Interviewer: The target is a CRISPR-associated endonuclease, or possibly one domain of it, with this sequence: MIKRKVTTDWIVRQIREGKAYRFYLTSDWQKVRDAKKAKEHYECERCRAVGKYSPCEAVHHKLYLKVRPDLALDINNLECLCKDCHYKEHHKYEPKKLKDEFAERW

The starting binder is a nanobody, numbered sequentially along its chain: EVQLVESGGRLVRTGGSLRLSCAASGRTSSIVKMGWFRQAPGKEREVVAAIHLLVDLAWHADFVKGRFTISRDNAKNTVYLQMNSLKPEDTAVYYCAALALKSKYKLRTYWGQGTQVTVSS

Where does it sit?

Designer: Mostly on loops. Its CDRs and framework gather around target F102 and W106, while the CDRs also reach target K62 to N77 and a helix bearing I15 and R16. All structures and outcomes here are computed predictions, not measurements.

Interviewer: Does V55->L impair the nanobody's binding?

Designer: No, predicted binding is left intact. This CDR2 leucine keeps valine's contact with target I15 and its backbone hydrogen bond to R16, but leans on target V12 in place of R16. The trade looks even, and the starting design remains the running best.

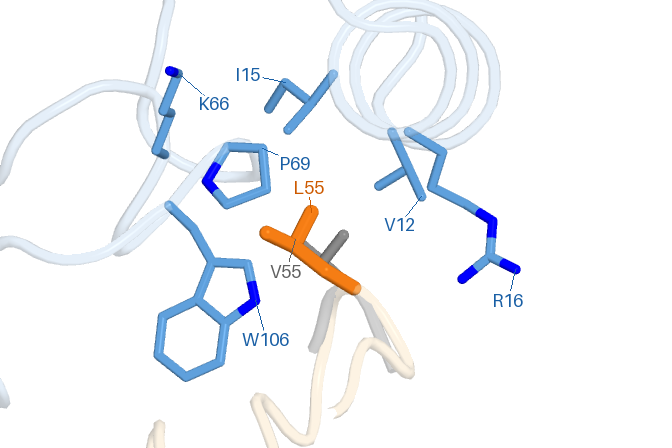
V55->L near target V12, I15 and R16, with the old side chain gray, the new one orange and target residues blue. In every panel, a dashed line is a polar contact in that particular model; only those that persist from model to model count as bonds in the text.

Interviewer: If the running best acquires L57->M and S103->P, which way does binding move?

Designer: Upward, the prediction says, and both are carried forward. In CDR2, leucine lies against target W106, whereas the flexible methionine reaches target R16. CDR3 position 103 has no lasting contact either way, though proline may stiffen the loop. Either mutation could be responsible.

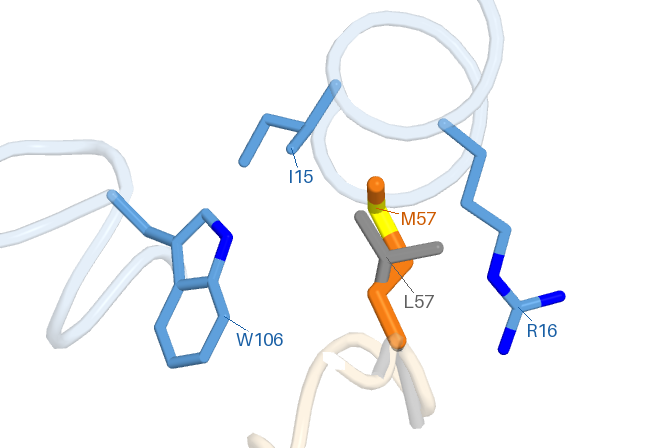
L57->M beside target I15, R16 and W106.

Interviewer: Suppose I introduce K33->H and D56->M. What happens to binding?

Designer: Predicted binding decreases sharply, and the mutant has no reliable placement. In CDR1, K33 touches target F102 and W106 and hydrogen-bonds to the F102 backbone, while D56 in CDR2 only grazes target R16. Histidine may fit poorly, or losing aspartate's charge near an arginine may matter.

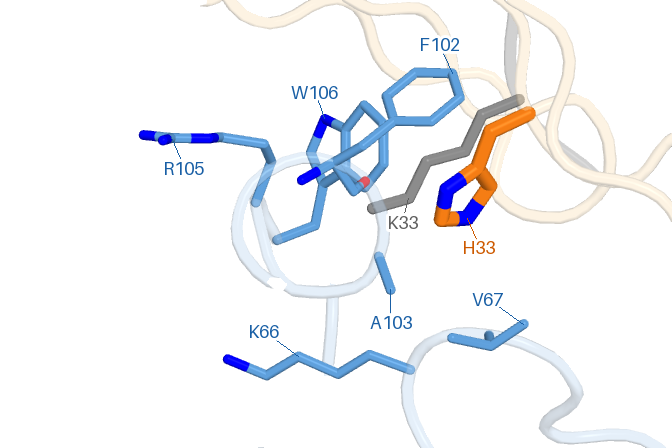
K33->H with target F102, A103 and W106.

Interviewer: Does K33->G impair binding?

Designer: No, binding is expected to hold about level, so the running best keeps lysine. Glycine loses the hydrogen bond and only brushes target F102 and W106, and binder W59 also parts from that tryptophan. The lysine therefore seems dispensable, and its absence alone is unlikely to explain the previous mutant.

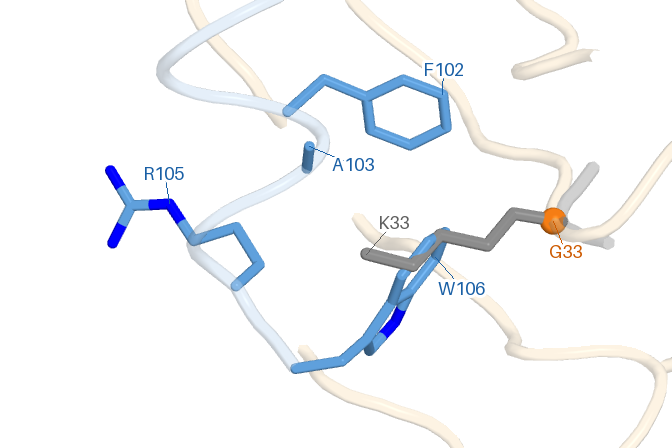
K33->G near target F102 and W106.

Interviewer: With V55->L and Y105->F together, where would binding go?

Designer: Probably nowhere; the prediction stays flat, and neither is kept. Leucine again reaches target V12. In CDR3, phenylalanine loses tyrosine's contact and hydrogen bond with target D74 but still nestles among target K62, L63, L71, N76 and N77. That suggests the ring matters more than its hydroxyl.

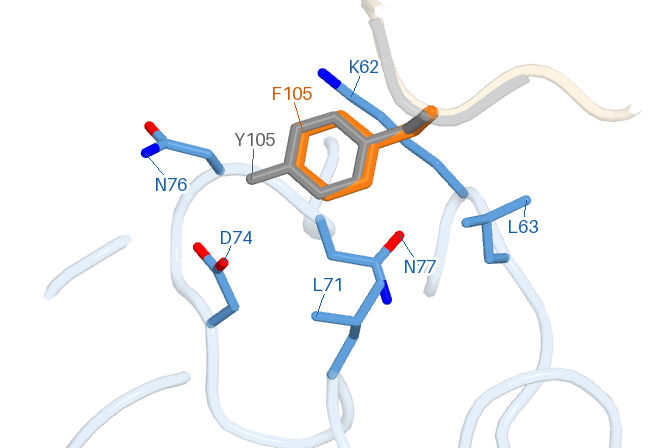
Y105->F among target K62, L63, L71, D74, N76 and N77.

Interviewer: What happens if I introduce L107->F?

Designer: Modelled binding decreases greatly. This CDR3 leucine rests on target L63 and V67, a natural hydrophobic match. A larger, rigid ring may crowd them, but the mutant has no trustworthy structure to confirm that.

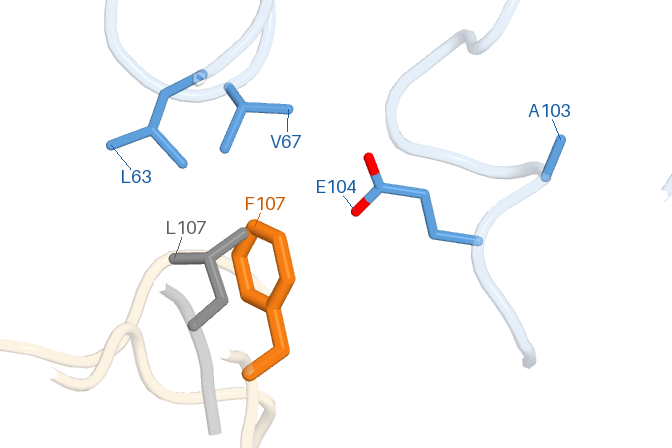
L107->F beside target L63 and V67.

Interviewer: Does Y105->H impair binding?

Designer: Yes, predicted binding is severely impaired, with no clear docking position. Tyrosine spans the target patch around L63 and L71 and hydrogen-bonds to target D74. Histidine is aromatic too, but smaller and more polar, so it probably covers those leucines less well than tyrosine or phenylalanine.

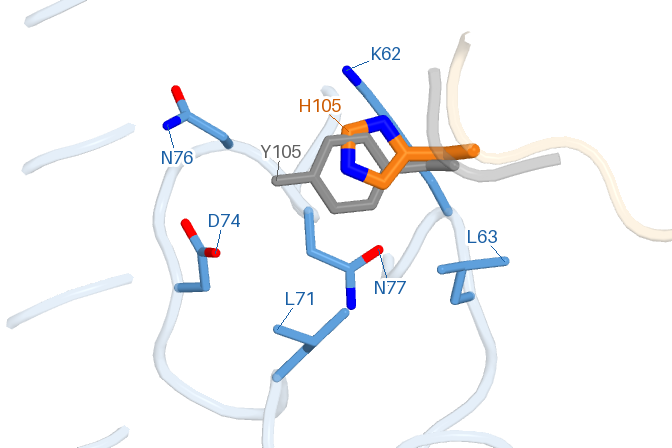
Y105->H with target L63, L71 and D74.

Interviewer: Imagine the running best acquires V55->L and R108->K. Which direction does binding take?

Designer: Upward, by prediction, and both join the running best. Leucine adds target V12 to valine's contacts with target I15 and R16. Neither arginine nor lysine at CDR3 position 108 holds a steady contact. Since V55->L is neutral in the earlier mutants, the contacts don't fully explain this gain.

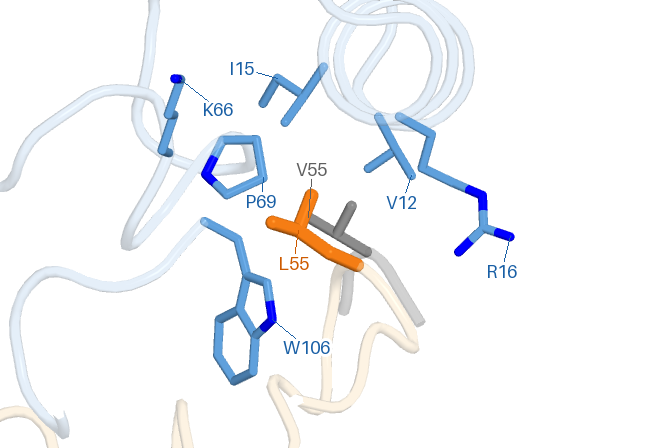
V55->L beside target V12, I15 and R16.

Interviewer: Say I introduce H52->D and L99->H. What happens?

Designer: Computed binding falls steeply, leaving no dependable placement. H52 in CDR2 hydrogen-bonds to the backbone of target K66 and V67 and touches W106, while L99 in CDR3 presses against target F102. Aspartate cannot donate hydrogen bonds as histidine does, and the new histidine brings polarity to a hydrophobic contact. Either could hurt.

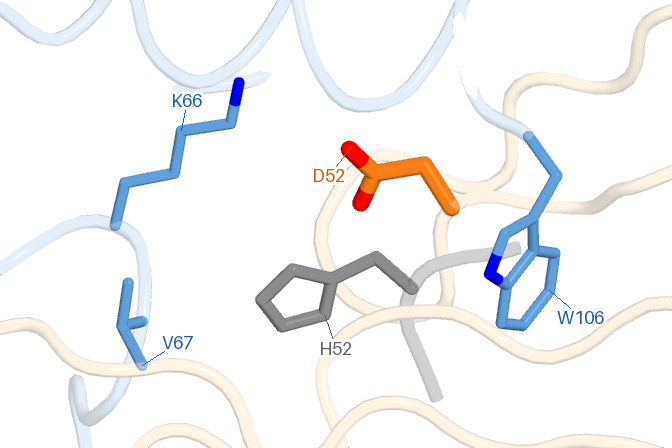
H52->D near target K66, V67 and W106.

Interviewer: Do I51->L and Y105->Q impair binding?

Designer: Yes, a large loss is predicted, and the binder's position becomes uncertain. I51 in CDR2 only skims target W106, whereas binder Y105 has broad contacts around target L63 and L71. Replacing that ring with polar glutamine is the likelier cause, though it isn't isolated.

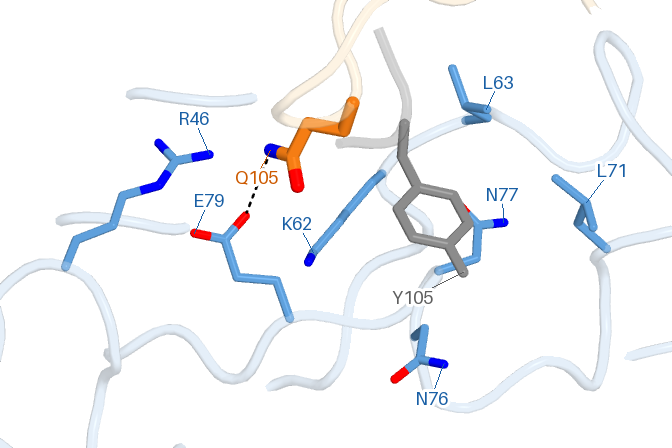
Y105->Q among target K62, L63, L71, N76 and N77.

Interviewer: If the running best takes on L101->A, which way does binding move?

Designer: Upward in the prediction, and alanine is carried forward. The CDR3 leucine contacts target L63, while alanine merely grazes target R68. Lost contact doesn't explain a gain, but perhaps the smaller side chain lets the loop settle more comfortably.

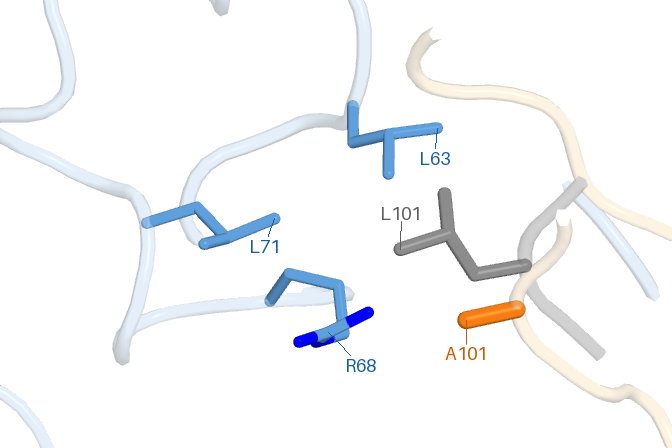
L101->A with target L63, R68 and L71.

Interviewer: What happens with L55->T, M57->K and Y105->L?

Designer: Expected binding drops a long way, and no convincing complex emerges. In the running best, L55 covers target V12 and I15, and M57 lies against target R16 and W106. Threonine offers less hydrophobic surface, lysine brings positive charge toward an arginine, and leucine lacks the flat ring of binder Y105. Their effects can't be separated.

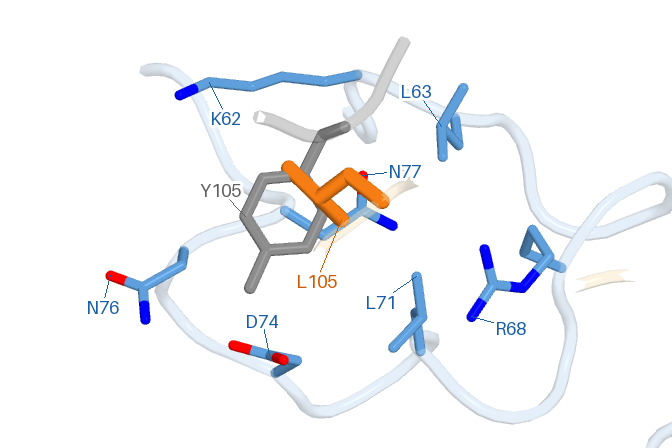
Y105->L near target K62, L63, L71 and D74.

Interviewer: Do M34->I, A58->T and K102->T impair binding?

Designer: No, they improve predicted binding, and this mutant becomes the running best. Before and after, CDR1 position 34 only brushes target F102, CDR2 position 58 only brushes target W106, and CDR3 position 102 has no stable contact. Elsewhere, binder K33 gains a hydrogen bond to the target E101 backbone, and target A103 exchanges binder L99 for W59. The benefit may be indirect, through repositioned neighbours.

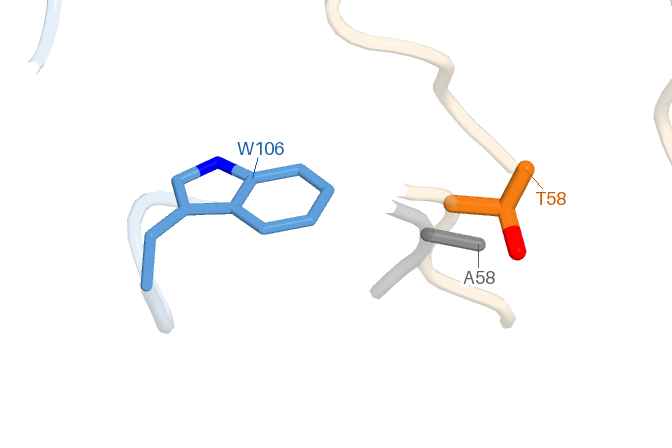
A58->T beside target W106.

Interviewer: Were it to acquire M57->A and Y105->N, where would binding go?

Designer: Far downward, as modelled, with no settled placement. Alanine is probably too short to bridge target R16 and W106 as methionine does, and asparagine too small and polar to replace tyrosine over target L63 and L71. Both may contribute.

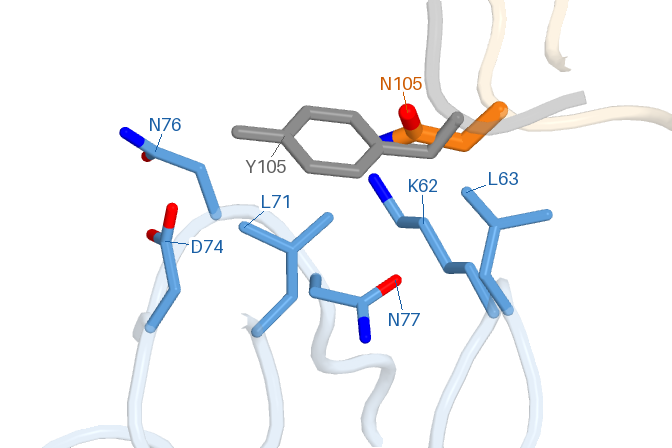
Y105->N with target L63, L71, D74 and N77.

Interviewer: Suppose I introduce V32->I and M57->G. What happens?

Designer: Predicted binding decreases heavily. In CDR1, isoleucine touches target V67 and R68 just as valine does, but glycine scarcely reaches methionine's partners, target R16 and W106. Binder D56 loses its backbone hydrogen bond to target R16, and binder W59 and L107 leave target W106 and V67, respectively. A looser CDR2 is a plausible cause, though isoleucine may share the blame.

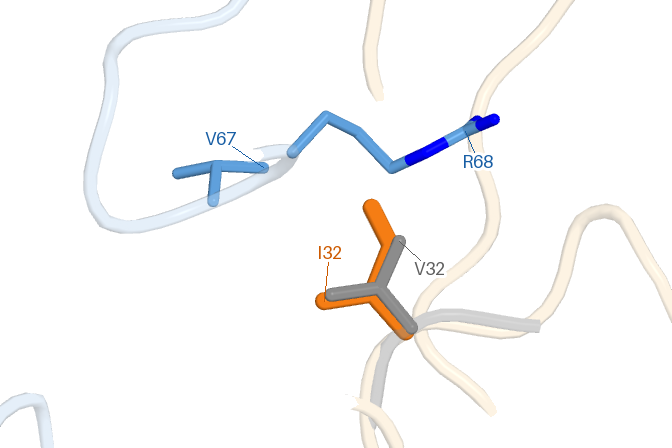
V32->I beside target V67 and R68.

Interviewer: Does H52->Y impair binding?

Designer: Yes, computed binding is impaired. Tyrosine lies against target K66, V67 and W106 but lacks histidine's hydrogen bonds to the target backbone. Binder L55 picks up target K66, while binder K33, M57 and W59 lose their links to target E101, W106 and A103, respectively. Extra bulk seems a poor substitute for well-placed hydrogen bonds.

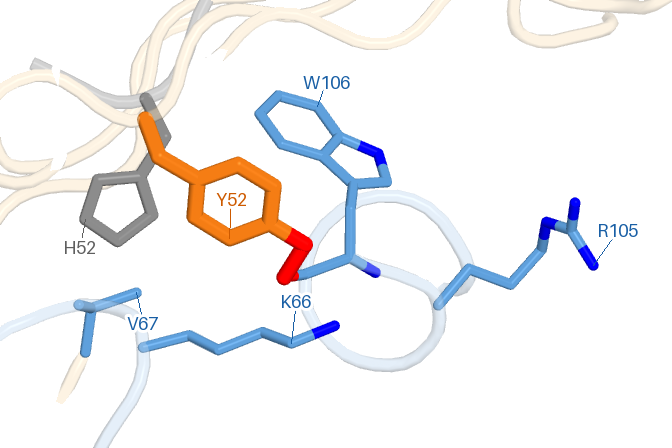
H52->Y near target K66, V67 and W106.

Interviewer: If the running best acquires L55->H and T109->A, which way does binding move?

Designer: Steeply downward, by prediction. Histidine keeps leucine's links to target I15 and R16 and hydrogen-bonds to the target K66 backbone, but gives up V12. In CDR3, alanine loses threonine's contact with target F102. Binder K33 and D56 lose their hydrogen bonds, and binder M57 leaves target W106. The new polar bond apparently cannot repay these losses.

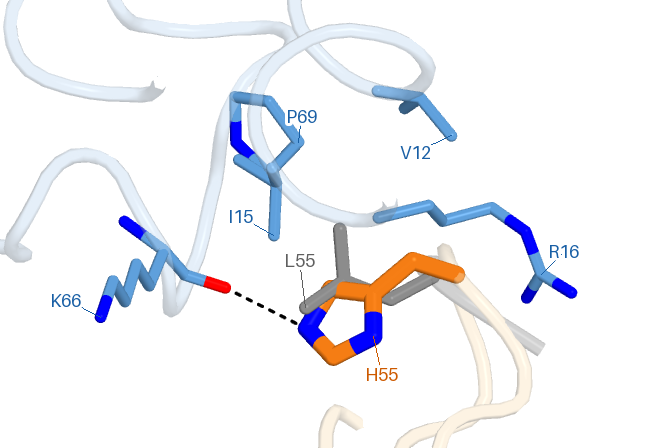
L55->H with target V12, I15, R16 and K66.

Interviewer: Which design is best overall?

Designer: The one carrying M34->I, V55->L, L57->M, A58->T, L101->A, K102->T, S103->P and R108->K. It is predicted to bind far better than the start, with moderate confidence in its interface. Its sequence is: EVQLVESGGRLVRTGGSLRLSCAASGRTSSIVKIGWFRQAPGKEREVVAAIHLLLDMTWHADFVKGRFTISRDNAKNTVYLQMNSLKPEDTAVYYCAALAATPKYKLKTYWGQGTQVTVSS

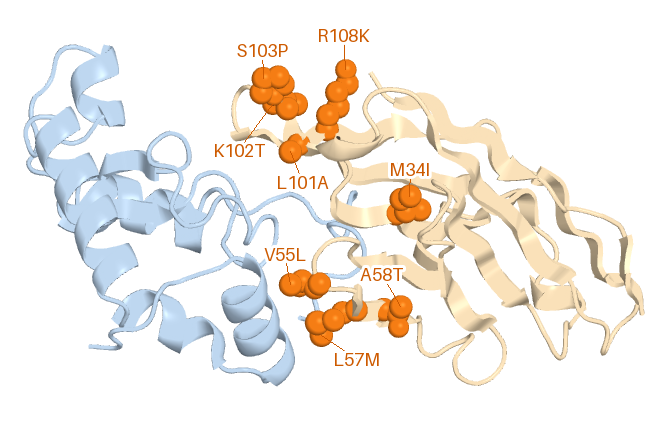
The whole final complex, with the target pale blue, the binder pale orange and side chains that differ from the start as orange spheres.

Interviewer: What does this target want from a binder?

Designer: The predictions favor a largely hydrophobic cradle for target F102, built from binder F37, A50, A97, L99 and T109, with binder W59 against target W106. They favor a long, uncharged side chain such as methionine at binder position 57, between target R16 and W106, and leucine or valine at binder 55 against the helix.

Along the target loop, they favor histidine at binder 52 for hydrogen bonds to the backbone, and leucine at binder 107 against target L63 and V67. Binder 105 does best with a six-membered aromatic ring, whose hydroxyl appears optional.

They disfavor larger rings at binder 52 and 107, and histidine at 105. Non-aromatic residues at binder 105, very small or positive ones at 57, and polar ones at 55 or 99 also look worth avoiding, although that evidence comes only from combined mutations.